# Mutating a minibinder against a Leptospira DUF4065 domain-containing protein

Target sequence: METKIDQMKSSEKEKLDQLILFFAIEHTKNSHRLLHMTMLLKFIDLFELTLLEDYGTPPIGFSYTAHPQGPVPEDLYGKIKTEKYTSNLFKVIKPNRSVSKGVVIQPLAKEYNLDYFSDIEIDKMYELIDKFSTNYQNNKAIIAATHKLKAWRSAWFNRRKQGQNKVPMNLRDMFDDKDNKYTLDNYEAYLTLKKY

Starting binder: MKKENKKLTLKQTRKWLRKNDYPILVYRQLVFVVLGDDEDLTRMMPVRKPNGNKAHVIIIKKGKKKTLSLIERDKDGKVVAKTFIEIIDE

Predicted structure:
């Protein structure tokens, strides 16, 4: 079974790698610690899903599952958790002597390349760092932000059966048809173009 | 609403984008798609224009065909322009 990451075109994979490197470098600058997998996944959640909500086109194209701690892009999670994500820009490692099973992103490149991103995407990337990289060792604020995402809330509160720990998310649930019709039009165009 | 269909080289497209106040990153993304190694690639992104309008950018490479679509909207979401450019050889 192939993941979204395994199916990415070369330039799509490079954009994802540059995004991860950006979060790793900027999070380290602000927090003085390496970027842990959990924090990376929350940055990805908010980056993709708020841009989807605001503009109708997901900047990456992951599928998400609602977990207790917010959305999870399962393809990325699986690759990072098992240390199978490869990049020339960073390493995915488990720290020596850590008492946690956490995985961290260690930059190899000194600089990221923003040419892969639009101005709107770049603004979101810096916004997320500014808001959340001030919480050393505490993921509570960013997790709480992901709990506000409409597609997570719909999956978690409206479709979850008792005892389920994972519920598939429907990203159409990010849209309110009454106020943001053009974003829905953009999303439907995205869905059409991705099939071809 | 302004609606345009054009056939332009990459050089002509760069000039058109600049004349119409699109950020240089739109041209850079077009070049990545058109001249890159991927045989089929679709890239979509929102951008801002200096006048405060937003545009949805769609770049498609499929086989030998390369296209750029631009949908510009005002602050209320109303479409004010649609432009379609087929990229032709120099």
């Amino acid at each position: 079974m192939e993941t979204k990451i395994d199916q990415m075109k070369s330039s799509e994979k490079e954009k994802l790698d540059q995004l991860i490197l950006f979060f790793a470098i900027e999070h380290t600058k602000n927090s003085h610690r390496l970027l842990h997998m959990t924090m990376l996944l929350k940055f990805i959640d908010l980056f993709e899903l708020t841009l989807l909500e605001d503009y109708g086109t997901p900047p990456i194209g992951f599928s998400y599952t609602a977990h207790p701690q917010g959305p999870v892009p399962e393809d990325l999670y699986g690759k990072i958790k098992t240390e199978k994500y490869t990049s020339n820009l960073f390493k995915v490692i488990k720290p020596n002597r850590s008492v946690s099973k956490g995985v961290v992103i260690q930059p190899l490149a000194k600089e990221y390349n923003l040419d892969y991103f639009s101005d709107i995407e770049i603004d979101k990337m810096y916004e997320l760092i500014d808001k959340f990289s001030t919480n050393y060792q505490n993921n509570k604020a960013i997790i709480a932000a992901t709990h506000k995402l409409k597609a997570w809330r719909s999956a978690w509160f409206n479709r979850r059966k008792q005892g389920q720990n994972k519920v598939p998310m429907n990203l159409r649930d990010m849209f309110d048809d009454k106020d943001n019709k053009y974003t829905l039009d953009n999303y439907e165009a995205y869905l059409t173009l991705k099939k071809y | 609403m302004k609606k345009e269909n054009k056939k332009l080289t990459l050089k002509q497209t760069r000039k058109w984008l600049r004349k119409n106040d699109y950020p240089i990153l739109v041209y850079r993304q077009l070049v990545f798609v058109v001249l890159g190694d991927d045989e089929d690639l679709t890239r979509m992104m929102p951008v801002r224009k200096p006048n405060g309008n937003k545009a949805h950018v769609i770049i498609i490479k499929k086989g030998k065909k390369k296209t750029l679509s631009l949908i510009e909207r005002d602050k209320d979401g109303k479409v004010v322009a649609k432009t379609f450019i087929e990229i032709i050889d120099e």

All structures and mutation effects here come from a model's predictions, not from measurements.

## Round 1: P46E

P46E makes the design far less likely to bind, by the model. The binder's P46, in strand 2, rests against target Y55 and I120 and forms a backbone hydrogen bond to S118. With glutamate, the model cannot place the binder reliably, perhaps because a charge suits these hydrophobic neighbours poorly. The starting design remains the template for further mutations.

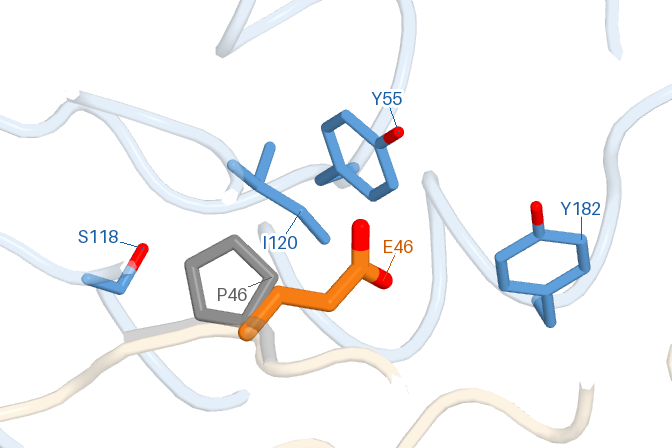
P46E laid onto the earlier pose, with the old side chain gray, the new one orange and target Y55, S118, I120 and Y182 blue. Here and below, any dashes link polar atoms that lie close in one sampled model; some don't hold up in repeat predictions, and the text doesn't count them.

## Round 2: P46V

P46V gives a much poorer predicted binder and is dropped. Valine still meets target Y55 and I120, but the backbone bond to S118 disappears, as do some contacts from binder Q29, F32 and D38. Hydrophobicity alone seems insufficient: proline's ring may hold the strand in the shape that bond needs.

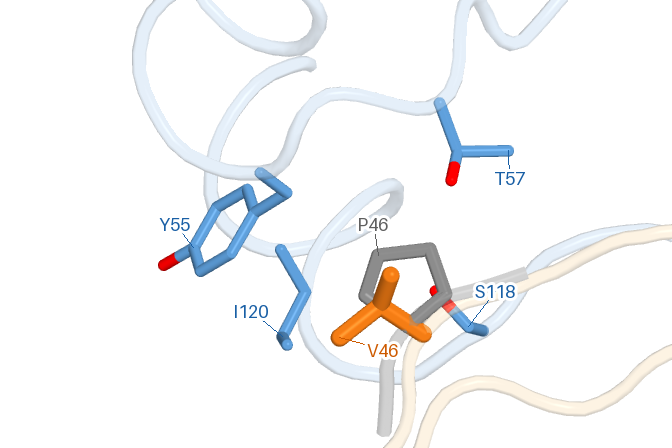
P46V beside target Y55, T57, S118 and I120.

## Round 3: F32N/R48Y/K62M

With F32N/R48Y/K62M, the modelled chance of binding falls sharply, so the template stands. Binder F32 in helix 2 covers target D115 and Y116, R48 in strand 2 forms salt bridges with D119 and D123, and K62 in strand 3 only grazes Y196. The variant has no dependable placement. Losing either the aromatic surface or the positive charge could be responsible.

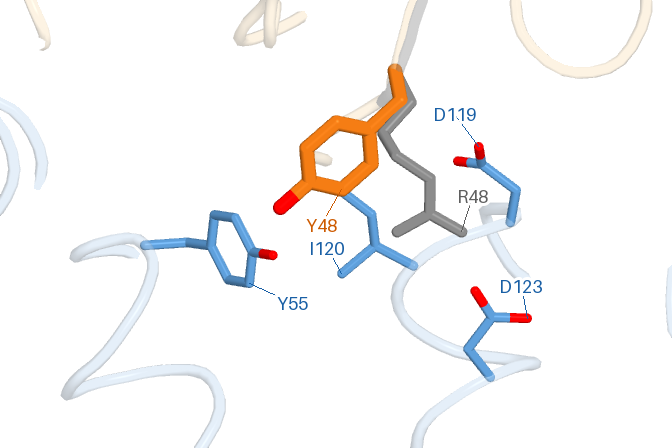
R48Y overlaid on the earlier pose, near target Y55, D119, I120 and D123.

## Round 4: L41I/R43F/K62R

L41I/R43F/K62R is also rejected as a far poorer predicted binder. In the template's strand 2, L41 lies against target K9 and E12, while R43 hydrogen-bonds to S11. Phenylalanine cannot supply that side-chain bonding, but with three mutations and an uncertain pose, the cause stays open.

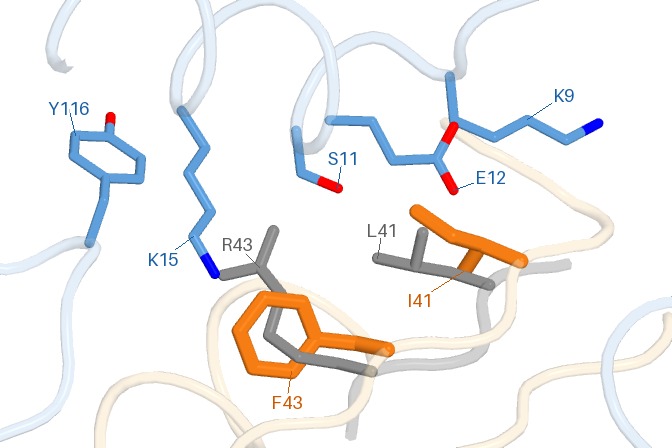
L41I and R43F with target K9, S11, E12, K15 and Y116.

## Round 5: R43E/R48K

The model finds R43E/R48K much less likely to bind, and the template is retained. No trustworthy complex emerges. Glutamate reverses the charge of the binder residue that bonds to target S11. Lysine keeps the charge facing D119 and D123, though it may span them less well than arginine's broad guanidinium group.

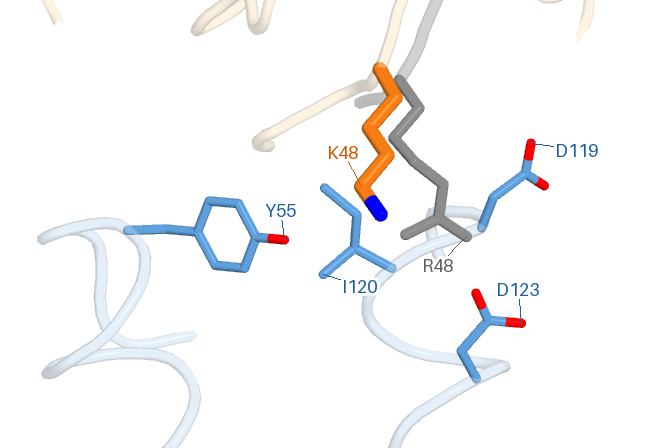
R48K with target Y55, D119, I120 and D123.

## Round 6: M45L/K62V

Predicted binding suffers heavily with M45L/K62V, and neither mutation is kept. Binder M45 in strand 2 leans on target S118, and K62 is peripheral. The variant's pose is unresolved, and these modest contacts do not explain so large a loss.

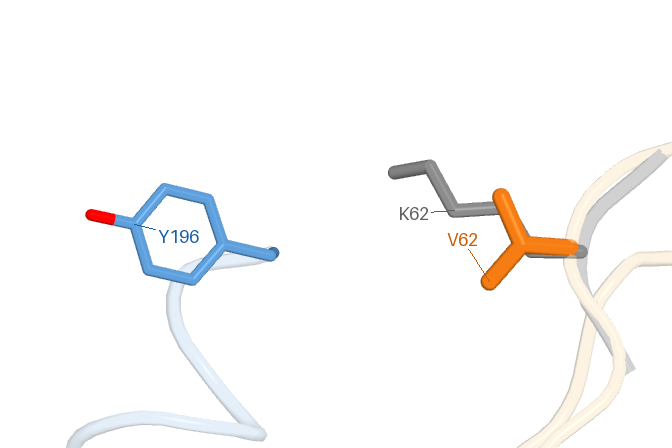
K62V superimposed on the earlier pose beside target Y196.

## Round 7: H56F

H56F is a poorer predicted binder, so histidine stays. In the binder's strand 3, H56 touches target T57 and N186 and hydrogen-bonds to T57. Phenylalanine preserves the packing without the bond, and binder R48 loses its backbone bond and packing with D119. The larger, nonpolar ring may sit less comfortably between these polar neighbours.

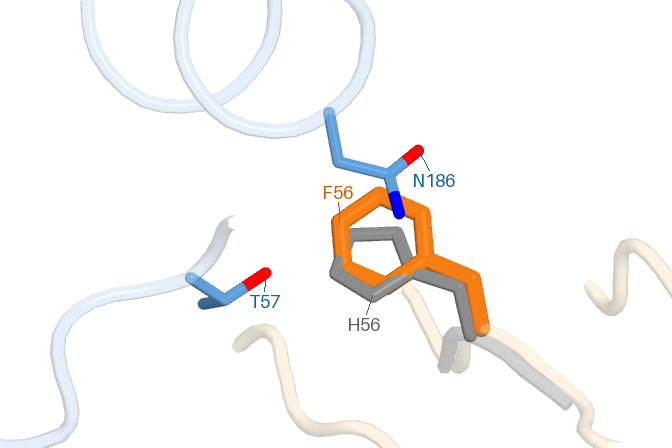
H56F with target T57 and N186.

## Round 8: D38R

D38R leaves the design far less likely to bind in the model and is discarded. The binder's loop residue D38 sits against target K9 and S10, hydrogen-bonding to the backbone of S10 and S11 and to the S11 side chain. A short carboxylate suits the exposed NH groups at the start of a helix. Arginine probably cannot fill that role, and the model settles on no clear arrangement.

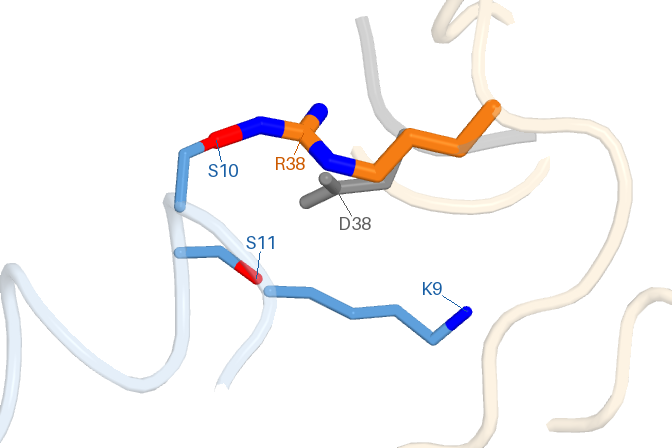
D38R with target K9, S10 and S11.

## Round 9: D38L/R73Q

D38L/R73Q yields a much poorer predicted binder and leaves the template in place. Leucine cannot accept aspartate's hydrogen bonds, while glutamine shortens the binder's strand 4 residue that meets target Y182. The pose is again uncertain. The result fits a need for D38, although R73Q may contribute.

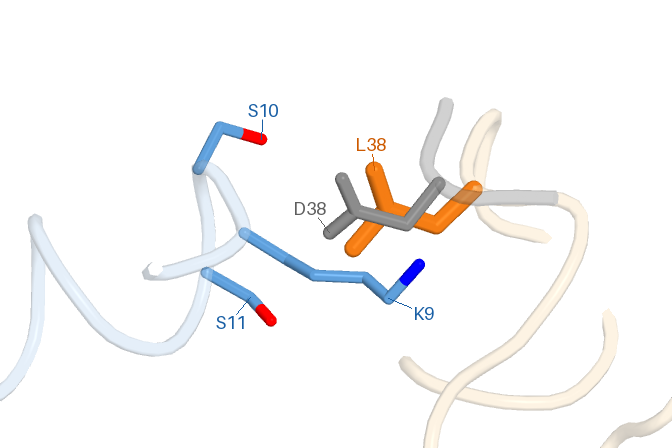
D38L with target K9, S10 and S11.

## Round 10: L41I/M45A

L41I/M45A is far more likely to bind, by the model, and becomes the template. Binder I41 retains contact with target K9 but loses E12, and A45 only brushes S118 and E121. Binder R48 also stops packing against D119, so added contacts do not explain the gain.

Isoleucine's β-branching may favor the strand, or alanine may relieve crowding, which would fit leucine's poor showing at 45. Neither is isolated, but L41I is evidently tolerable despite its part in round 4.

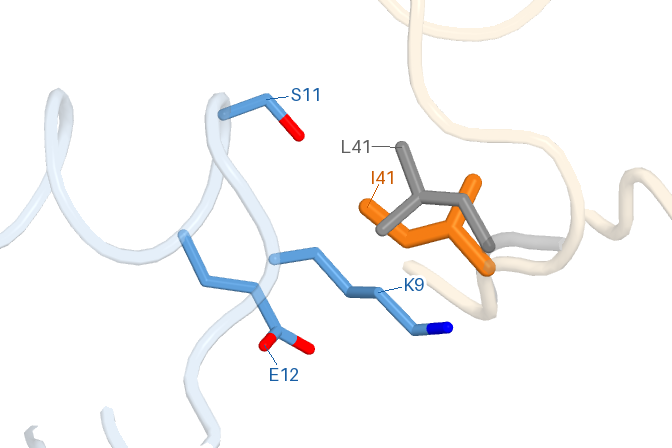
L41I with target K9, S11 and E12.

## Round 11: L25T

L25T makes a better predicted binder and is carried forward. At this position in the binder's helix 2, both leucine and threonine contact target S118, so the contacts offer no clear reason. A smaller, polar side chain plausibly suits the surface around S118 and D119.

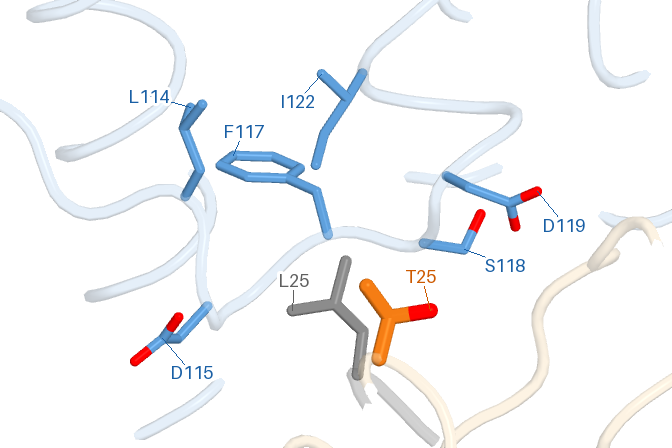
L25T with target L114, D115, F117, S118, D119 and I122.

## Round 12: R43F/K54A/I58V

R43F/K54A/I58V is about as likely to bind as the template, by the model, and is not adopted. Binder R43, which now hydrogen-bonds to the target's Y116 backbone, gives way to a phenylalanine lying against K15. In the binder's strand 3, A54 nearly loses target Y55, while V58 engages L193 more than isoleucine does. Binder Q29 gains a bond to the Y116 backbone, and R48 trades its D119 salt bridge for a hydrogen bond to Y55. Gains and losses may cancel.

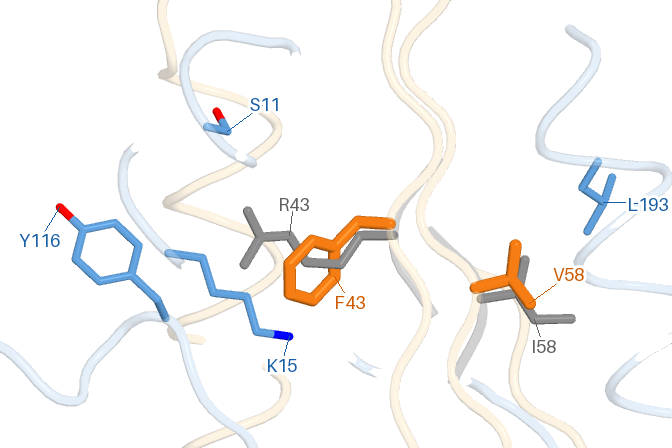
R43F and I58V with target S11, K15, Y116 and L193.

## Round 13: R28Q/V47A/H56Q

The model rates R28Q/V47A/H56Q a far poorer binder, and the template holds. In the binder's helix 2, Q28 gives up arginine's salt bridge to target D115 and has no lasting partner. Position 47 in strand 2 is marginal before and after, while Q56 keeps its packing and adds a hydrogen bond to the target's N186 backbone. Binder D40 and T42 lose backbone bonds to target K9 and K194. The missing salt bridge is a plausible cause, though untested alone.

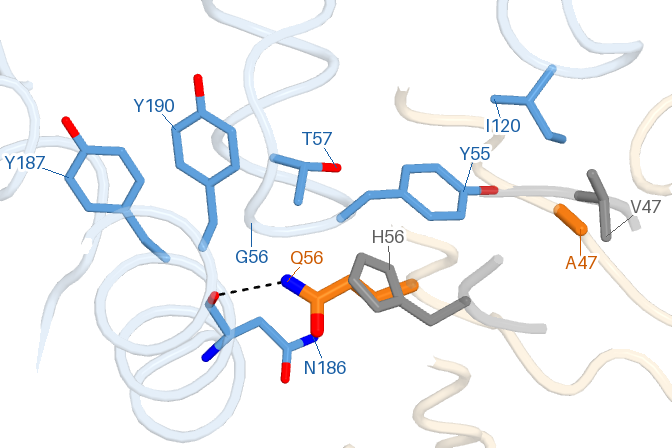
H56Q and V47A with target Y55, G56, T57, I120, N186, Y187 and Y190.

## Round 14: R43Q

R43Q alone makes binding much less likely in the model, so arginine stays. Glutamine loses the hydrogen bond to the target's Y116 backbone and hardly reaches that residue. Since phenylalanine is tolerated in round 12, albeit with other mutations, that bond may be replaceable by packing from a large side chain. Glutamine seems to offer neither.

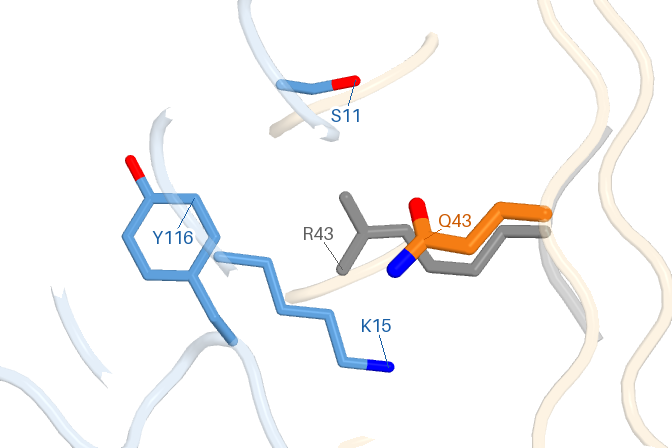
R43Q with target S11, K15 and Y116.

## Round 15: F32Q/R43A/P46E

F32Q/R43A/P46E is set aside as a far poorer predicted binder. It removes the binder's ring against target D115 and Y116, its bond to the Y116 backbone and its proline beside Y55 and I120. No convincing pose remains. Round 1 suggests P46E could be enough to cause this.

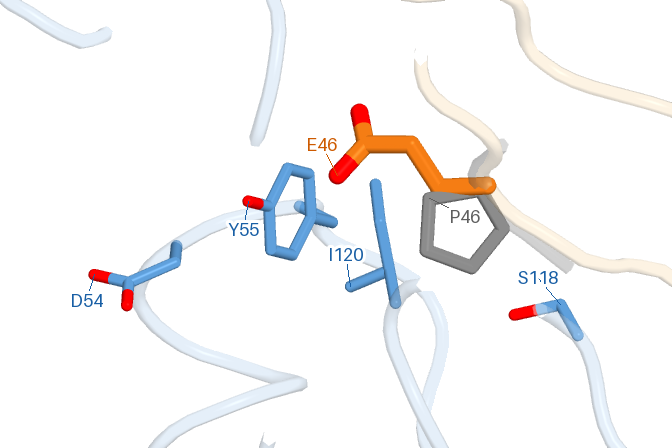
P46E laid over the earlier pose, with target D54, Y55, S118 and I120.

## Round 16: R28I/A45G/R48E

With R28I/A45G/R48E, the predicted likelihood of binding drops steeply, and the template is unchanged. Isoleucine cannot pair with target D115, glutamate would bring like charge to D119 and D123, and glycine may loosen the binder's strand 2. The model cannot dock the variant with any certainty, and all three could contribute.

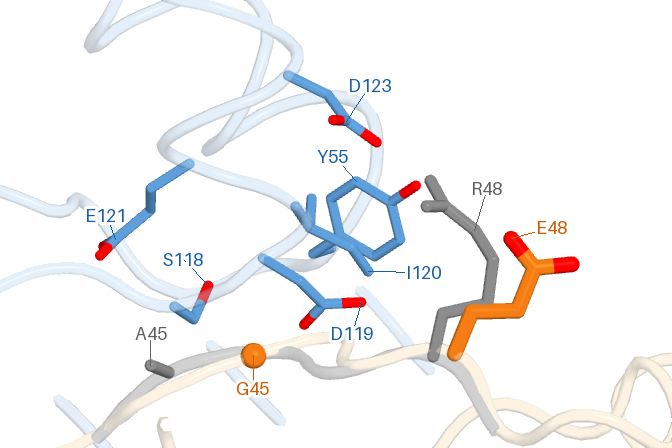
R48E and A45G on the earlier pose, with target Y55, S118, D119, I120, E121 and D123.

## Round 17: Q29I/F32L/K78E

Q29I/F32L/K78E is more likely to bind, by the model, and is kept. In the binder's helix 2, Q29 only skims the target, whereas I29 nestles against Y116, F117 and S118. Binder L32 maintains phenylalanine's contacts with target D115 and Y116, and T25 gains packing against D119. Loop position 78 has no persistent partner either way. Better hydrophobic packing at 29 is an attractive explanation, but the mutations are not tested separately.

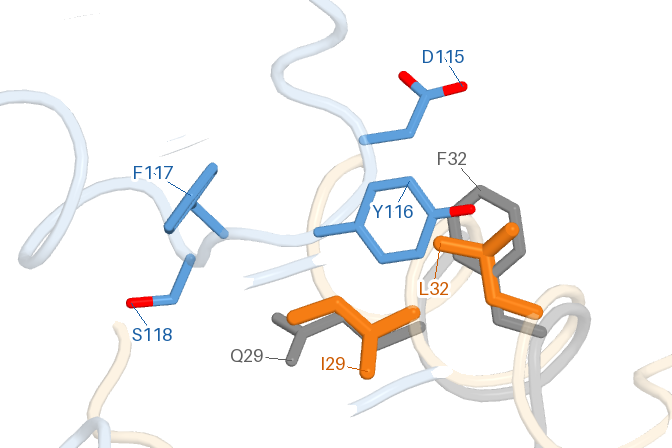
Q29I and F32L with target D115, Y116, F117 and S118.

## The final design

The best design carries L25T/Q29I/F32L/L41I/M45A/K78E. It is a far better predicted binder than the start, with a confidently modelled interface.

Final sequence: MKKENKKLTLKQTRKWLRKNDYPITVYRILVLVVLGDDEDITRMAPVRKPNGNKAHVIIIKKGKKKTLSLIERDKDGEVVAKTFIEIIDE

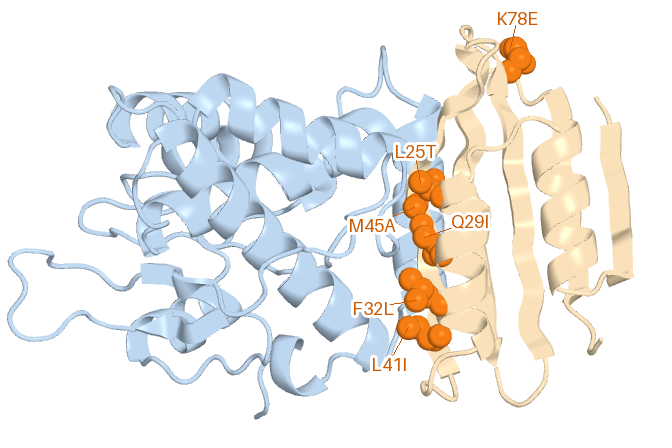
The final complex, with the target pale blue, the binder pale orange and side chains that differ from the start as orange spheres.

## What this target wants from a binder

The predictions favor keeping binder P46 against target Y55 and I120, and D38 at the helix start formed by S10 and S11. Replacing either alone is very costly. They also favor arginines at binder 28 and 48, facing target D115 and D119/D123, although that evidence comes from combined mutations.

Along target residues 115–119, the preferred binder helix has a small polar T25 and hydrophobic I29 and L32. In strand 2, the model favors I41 together with a small A45, and a large side chain at 43, either arginine or possibly phenylalanine. Binder H56 is preferred beside target T57 and N186, while M44, never varied, supplies hydrophobic contact with Y190 and L193.

The changes to avoid, by these predictions, are glutamate or valine at binder 46, arginine at 38, glutamine at 43 and phenylalanine at 56. Removing positive charge opposite the target's aspartates, or making position 32 polar, also looks risky.